Scientist: The target is a YdhG-like domain-containing protein from Deinococcus, possibly just one domain of it, and the binder is an 86-residue minibinder. The site poses a mixed problem: greasy and aromatic surface sits beside small polar residues and exposed lysines, so a binder has to bury the first without stranding the others. These are the two chains.

Target: MPAEDFPRIYDRLKKILQKYEGVLTEHQSPTFTLDKESYGLRDPHNDGSAGFFGATVIQSKYVSFYLMPVYLEPGLLKDISPELKKRMQGKSCFNFKTYDEGLLDELDRLTEVGFAYYEAFHLVQPEPQT
Starting binder: SFEELVEKLRNAESDDDYDRYFNAILDLFDEILKEKGVTIQELPGGVALAPSIFYYNMVFRMSGDEEARDELIEAAKAFYEALEAQ

Backbone model:
């Protein structure tokens, strides 16, 4: 039963991230292999690990959603629901075993705010001037 | 204690142990950031090192790639050095 929800959860989480493909680009990594469902985004001007924005990955026990901005700015988490908070593992990852539209909608809104912070600090800030 | 956590992370054999030690390192970073009164954005190299740490964490958790664990550790050491310099 939980594993049967994973493709549906993954599809929804991927759609959350896909909203930003016009500004961010898909992360091409050997780790995103054909036998593991995964999707990641990076800063198009930084093709290394430092450009990582977020990803969704089907794992054996849950579907993971990684969102870098919530670690860069933990204040983003101050108003999230207790139910979404319970899905967090670590400082930037959310794990889901069952499909919950309300939690995924909340995560969608959190991702939008997170993208704004990421954009301000990773994409549009001018280079330091001497 | 950072050195001890790195050794434990390097030698962790299960996902639960790995996650425990990774999270303990992040908790330590959070404590130092709060103590010093600095944000990651103010930390030299922080906006590059933090994404790298989480990227390699994801890669290791997806694949077990030991090179990713090594890269994570190197980025975490650099982050810690930057914190201590504050």
């Amino acid at each position: 039963m939980p594993a049967e929800d994973f493709p549906r959860i993954y599809d929804r989480l991927k759609k959350i991230l896909q909203k930003y493909e016009g500004v961010l680009t898909e992360h091409q990594s050997p780790t995103f292999t054909l036998d593991k469902e995964s999707y990641g985004l990076r800063d198009p001007h930084n093709d290394g690990s430092a450009g990582f924005f977020g990803a969704t990955v089907i794992q054996s026990k849950y579907v993971s959603f990684y969102l870098m901005p919530v670690y860069l700015e933990p204040g983003l988490l101050k108003d999230i629901s207790p139910e979404l908070k319970k899905r967090m593992q670590g400082k930037s990852c959310f794990n889901f075993k069952t499909y919950d539209e309300g939690l995924l909608d909340e995560l969608d809104r959190l991702t939008e705010v997170g993208f704004a912070y990421y954009e301000a600090f990773h994409l549009v800030q001018p280079e330091p001037q001497t | 204690s950072f050195e001890e956590l790195v050794e434990k992370l390097r030698n962790a054999e299960s996902d639960d142990d790995y996650d425990r030690y990774f999270n303990a390192i992040l908790d330590l970073f959070d404590e130092i950031l709060k103590e010093k009164g600095v944000t990651i954005q103010e930390l030299p190299g922080g906006v590059a090192l933090a994404p790298s740490i989480f990227y390699y964490n994801m890669v290791f958790r997806m694949s077990g790639d030991e090179e990713a664990r090594d890269e994570l550790i190197e980025a975490a050491k650099a982050f810690y050095e930057a914190l201590e310099a504050q």

Colleague: Every structure and every outcome we discuss is computed by a prediction model, not measured. In the starting model, the binder's helix 3 does most of the work. Its Phe54 and Met58 pack against target residues including Phe52, while Ser52 hydrogen-bonds to target Ser49. On helix 2, Asp27 forms a salt bridge with target Lys91. In the loop between those helices, Ile40 packs on target Tyr71 and Leu72.

Scientist: Take V47A first. Val47 is on helix 3, and its backbone hydrogen-bonds to target His122. What does the substitution do to binding?

Colleague: It leaves predicted binding about unchanged, so the starting design remains the incumbent. Ala47 has only a marginal contact with target Ala50, and the bond to His122 is gone. Perhaps neither that bond nor valine's extra bulk contributes much here.

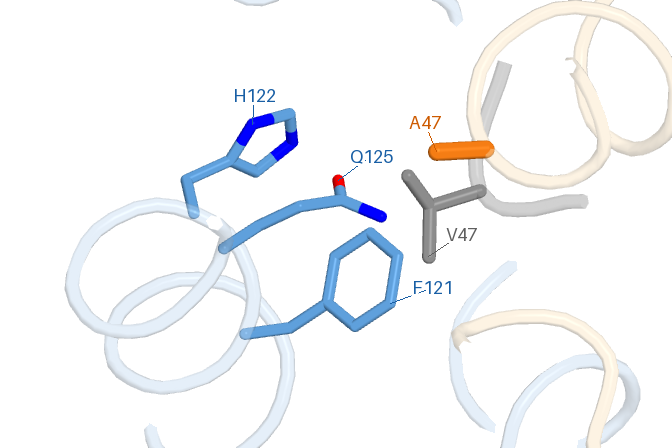
Close-up of V47A near target Phe121, His122 and Gln125, with the old side chain gray, the new one orange and the target's residues blue. Each close-up shows one of several predicted models, with close polar atoms joined by dashes; only those that persist from model to model count as bonds in the text.

Scientist: Next is E67A, on helix 4, where Glu67 has no steady contact with the target. Is the variant a stronger binder?

Colleague: No, it is predicted to bind about as well, and the incumbent stays. Ala67 has no steady contact either, so the loss of a charge this far from the target plausibly matters little.

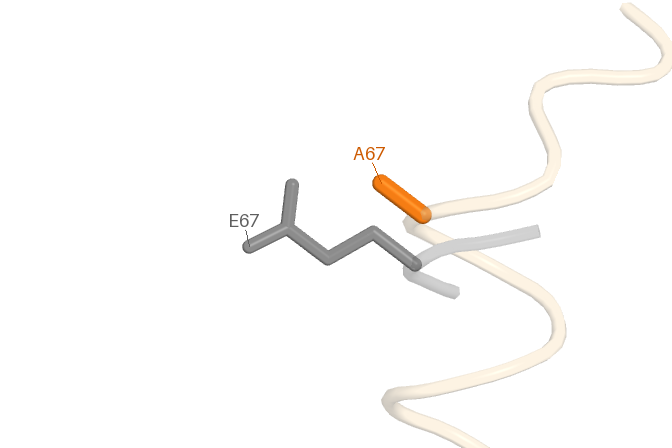
Close-up of E67A, with no target residue close enough to be drawn.

Scientist: Now a triple design, F54T/D65N/E67A. Phe54, on helix 3, packs on target Phe52, Met68, Tyr71 and Ser92. Asp65, in a loop, and Glu67 have no steady contacts. Which way does binding move?

Colleague: Upward: predicted binding improves, and all three substitutions enter the incumbent. Thr54 keeps Phe52 and Met68 but gives up Tyr71 and Ser92. Elsewhere, Gln41 now packs on target Leu72 and hydrogen-bonds to Glu73, and Val47 packs on Phe121. A smaller residue at 54 may let the neighbouring surfaces settle closer, but no variant separates the three, so none earns the credit alone.

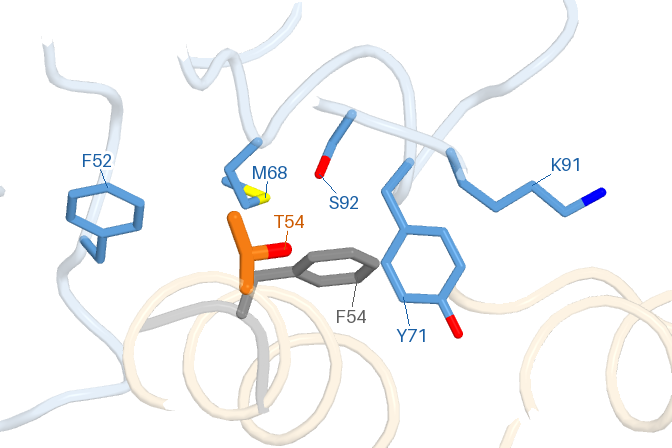
Close-up of F54T near target Phe52, Met68, Tyr71, Lys91 and Ser92.

Scientist: Then R61P, on helix 3. Arg61 hydrogen-bonds to target Tyr62, and its backbone bonds to target Lys36. What is the verdict?

Colleague: Unfavourable: predicted binding falls drastically, and the incumbent stands. The model no longer settles on a reliable placement, so there are no new contacts to read. Proline lacks the backbone NH that helices use and also removes arginine's polar side chain, which is a likely reason.

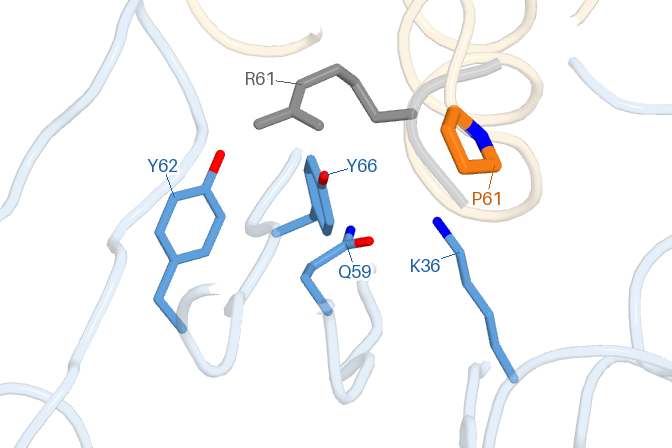
Close-up of R61P near target Lys36, Gln59, Tyr62 and Tyr66.

Scientist: What about I40L? Ile40, in the loop before helix 3, packs on target Tyr71 and Leu72. Does leucine represent an improvement?

Colleague: No, a regression is predicted, and the incumbent stays. Leu40 touches the same two residues, but others shift: Leu26 loses Tyr71, Gln41 loses Leu72, Val47 loses Phe121, and Arg61 ends up near the like-charged Lys36. The two side chains are equal in size but differ in shape, which may be enough to disturb the fit.

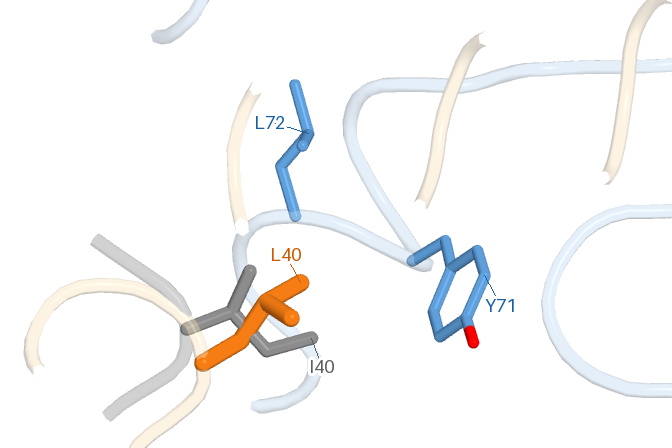
Close-up of I40L near target Tyr71 and Leu72.

Scientist: Next door is Q41N. Gln41 packs on target Leu72 and Phe121 and hydrogen-bonds to Glu73 and Tyr117. Explain what the substitution does.

Colleague: It impairs binding, by prediction, and is not carried forward. Asn41 keeps only the hydrogen bond to Tyr117. Asparagine has the same amide on a shorter side chain, so it probably cannot reach the rest.

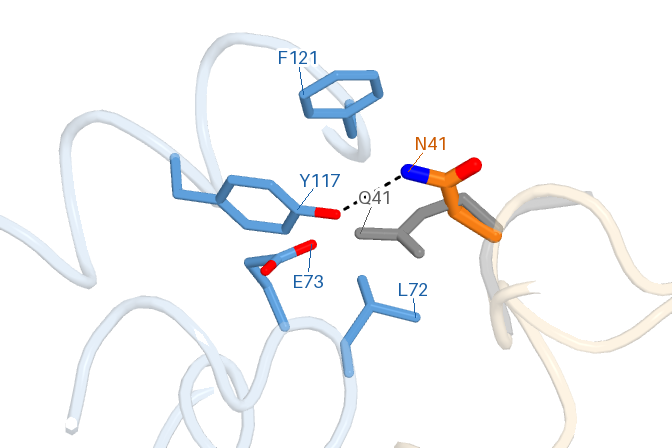
Close-up of Q41N near target Leu72, Glu73, Tyr117 and Phe121.

Scientist: On helix 2, consider N23R. Asn23 hydrogen-bonds to target Gln89. Is the arginine variant a stronger binder?

Colleague: No, it is predicted to be a far weaker one, and the incumbent holds. No dependable docked arrangement emerges, so the new contacts are unknown. Arginine is longer and positively charged, and target Lys91 is close in sequence to Gln89, so crowding or repulsion is possible.

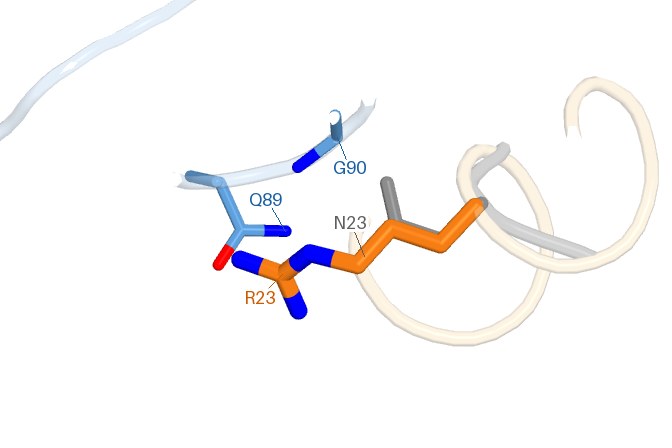
Close-up of N23R, laid onto the earlier design's pose, near target Gln89 and Gly90.

Scientist: Also on helix 2 is L26W. Leu26 packs on target Tyr71 and Lys91. Which direction does binding take?

Colleague: Downward, and steeply, in the prediction; the incumbent is unchanged. Again the model gives no trustworthy pose. Tryptophan is much larger than leucine, and the space beside Tyr71 may not admit it.

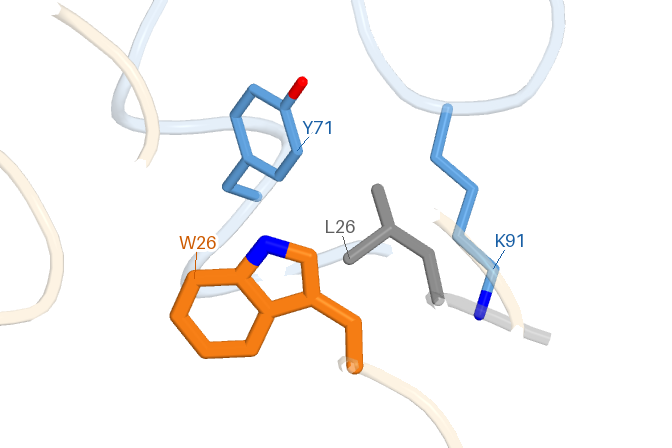
Close-up of L26W near target Tyr71 and Lys91.

Scientist: Back to position 40 with I40Y, where isoleucine packs on target Tyr71 and Leu72. What verdict does tyrosine get?

Colleague: Unfavourable: predicted binding drops a long way, and isoleucine stays. Tyr40 keeps both contacts and even adds a hydrogen bond to Tyr71. Meanwhile Thr54 loses Met68, and the backbone of Met62 loses Lys36. The larger ring may be pushing the helix out of place, a cost that one new bond does not cover.

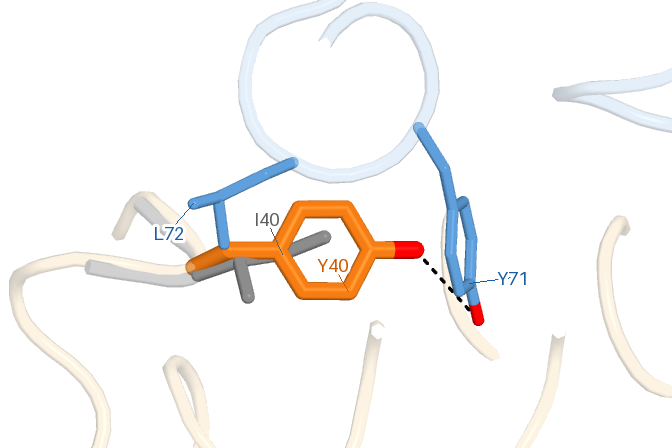
Close-up of I40Y near target Tyr71 and Leu72.

Scientist: Now M62S, on helix 3. Met62 packs on target Val57, and its backbone hydrogen-bonds to Lys36. Is this an improvement?

Colleague: Yes, an improvement is predicted, and M62S joins the incumbent. Ser62 keeps the backbone bond to Lys36, adds a hydrogen bond to Gln59 and packs on Leu34. Nearby, Tyr56 gains Phe32, Met58 gains Leu34 and Ser63 gains Asp35, while Arg61 loses its backbone bond to Lys36. A small polar side chain probably suits this polar edge better than a long greasy one.

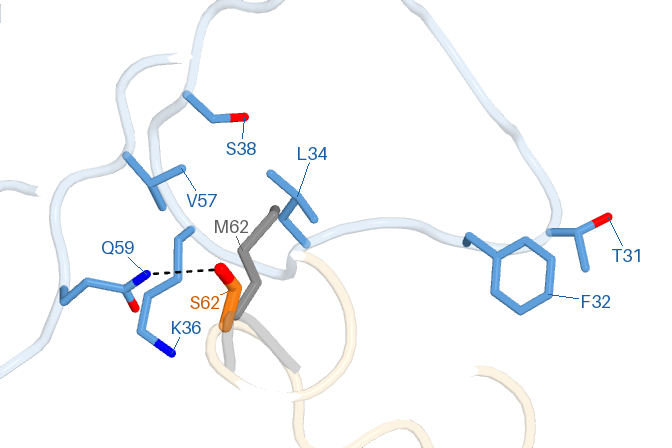
Close-up of M62S near target Thr31, Phe32, Leu34, Lys36, Ser38, Val57 and Gln59.

Scientist: Then P51S, near the start of helix 3, where Pro51 packs on target Ala50 and Met68. Explain its effect.

Colleague: It enhances predicted binding, and Ser51 enters the incumbent. Serine keeps Ala50 but loses Met68. Val47 gains Leu72 and Glu71 gains Phe32, while Gln41 loses Glu73 and Phe121. The contacts are a mixed ledger and don't clearly explain the gain; serine's easier fit within a helix is one possibility.

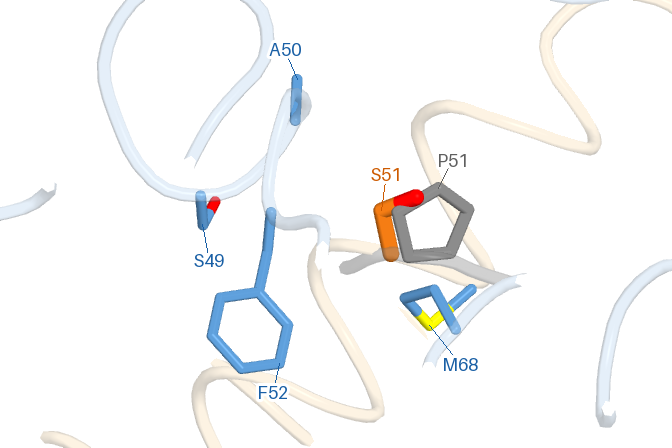
Close-up of P51S near target Ser49, Ala50, Phe52 and Met68.

Scientist: Consider V59F, also on helix 3. Val59 packs on target Phe32. Is phenylalanine there a stronger binder?

Colleague: No, a weaker binder is predicted, and valine stays. Phe59 still packs on Phe32, but Met58 loses Leu34, and Ser63 loses both Leu34 and Asp35. The bulkier ring may be prying its neighbours away.

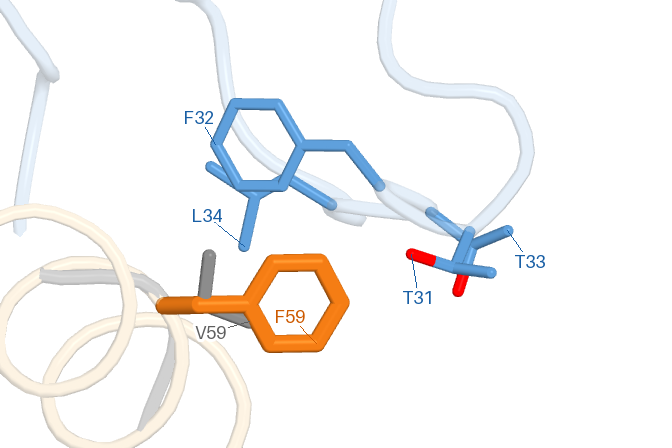
Close-up of V59F near target Thr31, Phe32, Thr33 and Leu34.

Scientist: On helix 4, E71I. Glu71 packs on target Phe32. Any change in direction?

Colleague: No directional change is predicted, so the incumbent stays. Ile71 also packs on Phe32. Tyr55 gains a hydrogen bond to His27, while Ser52 loses its packing on Ser49. The charge at 71 seems to count for little.

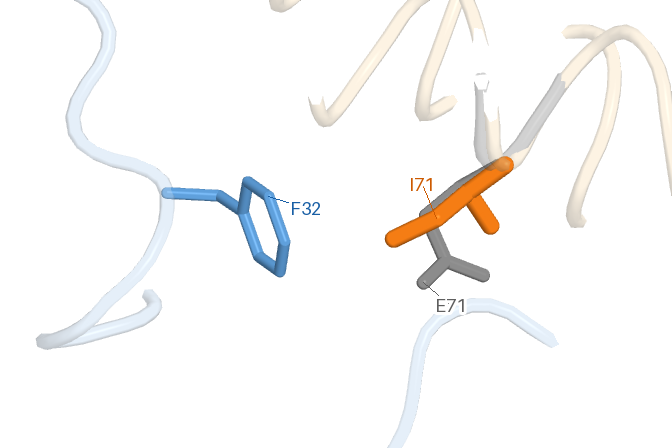
Close-up of E71I near target Phe32.

Scientist: And N57V, on helix 3? Asn57 only grazes target Tyr66. What is the verdict?

Colleague: Unfavourable, with a large predicted loss; asparagine stays. Val57 grazes Tyr66 just the same. Gln41 loses its hydrogen bond to the backbone of Leu72 but regains packing on Leu72 and Phe121, and Val47 gains Phe121. Ser63 loses Asp35 and Glu71 loses Phe32. These shifts don't explain so large a drop.

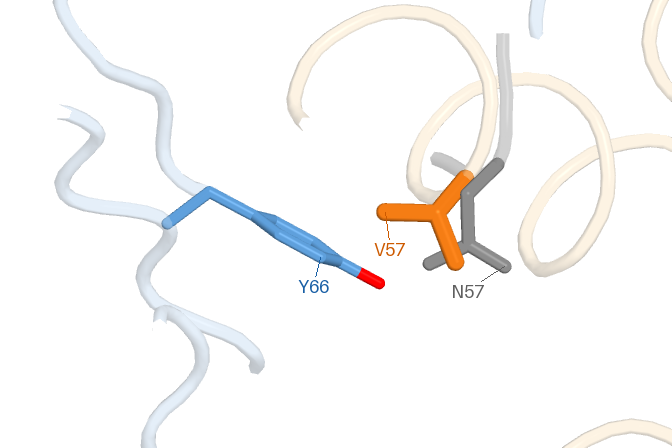
Close-up of N57V near target Tyr66.

Scientist: Another triple: D30F/S52V/Y55W. Asp30, on helix 2, forms a salt bridge with target Lys91. On helix 3, Ser52 hydrogen-bonds to Ser49 and the backbone of Ala50, and Tyr55 packs on His27, Ser49 and Phe52. Does this improve binding?

Colleague: No, a severe regression is predicted, and none of it is kept. Phe30 packs on Tyr71, Pro74 and Lys91 but cannot form the salt bridge. Val52 only packs on Ser49. Trp55 keeps its contacts, adds Ser29 and hydrogen-bonds to Ser49. Lost charge pairing and polar bonding may both contribute, but nothing here separates the three.

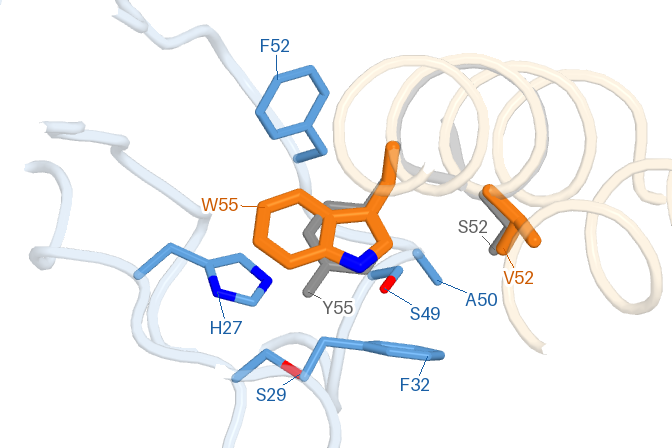
Close-up of Y55W and S52V near target His27, Ser29, Phe32, Ser49, Ala50 and Phe52.

Scientist: Finally S51G, where Ser51 packs on target Ala50. Explain what glycine does.

Colleague: It impairs predicted binding, so serine stays. Gly51 makes only faint contact with Ser49, Ala50, Phe52 and Met68, and Ser52 loses its bond to the backbone of Ala50. Glycine has no side chain to pack and loosens helices, which may explain the loss.

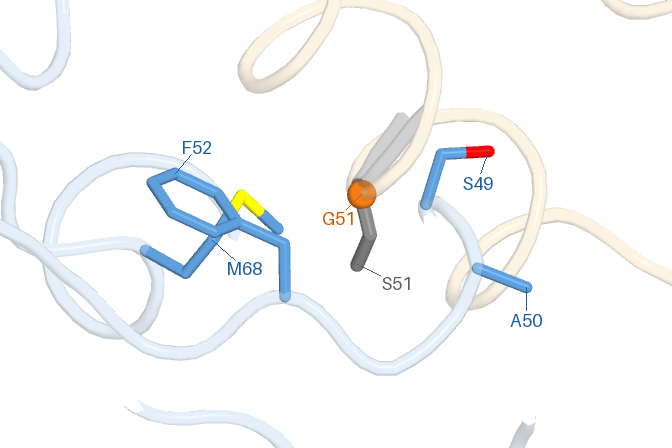
Close-up of S51G near target Ser49, Ala50, Phe52 and Met68.

Scientist: So which design ends up best?

Colleague: The incumbent carrying F54T/D65N/E67A, M62S and P51S. It is predicted to bind far better than the starting design, though whether it really binds is unknown.

Final binder: SFEELVEKLRNAESDDDYDRYFNAILDLFDEILKEKGVTIQELPGGVALASSITYYNMVFRSSGNEAARDELIEAAKAFYEALEAQ

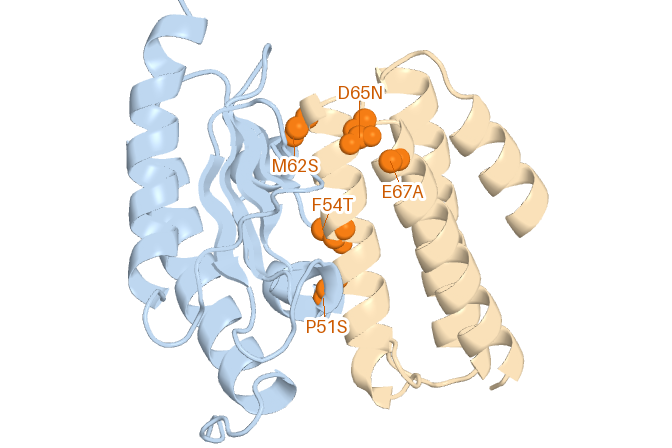
The whole final complex, with the target pale blue, the binder pale orange and the side chains that differ from the start shown as orange spheres.

Scientist: What does this target want from a binder?

Colleague: The predictions favor a compact greasy contact at Tyr71 and Leu72: isoleucine at 40, where leucine is worse and tyrosine much worse, and leucine rather than tryptophan at 26. They favor glutamine at 41 for its reach, and asparagine over arginine at 23, facing Gln89.

Along helix 3, they favor serine at 51 over both proline and glycine, serine over methionine at 62, valine over phenylalanine at 59, and asparagine over valine at 57, though that last preference lacks a clear cause. Arg61 should not become proline. Threonine at 54 looks acceptable, but its own share of the gain is unresolved.

Asp27 and Asp30 both pair with Lys91, and Ser52 bonds at Ser49 and Ala50. Keeping them is sensible but less certain, since Asp27 is never varied and the other two change only together with Tyr55. Positions 47, 67 and 71 look tolerant in the single swaps tried. What to avoid, above all, is added bulk where the fit is already close, a helix-breaking proline at 61, and a new positive charge near Lys91.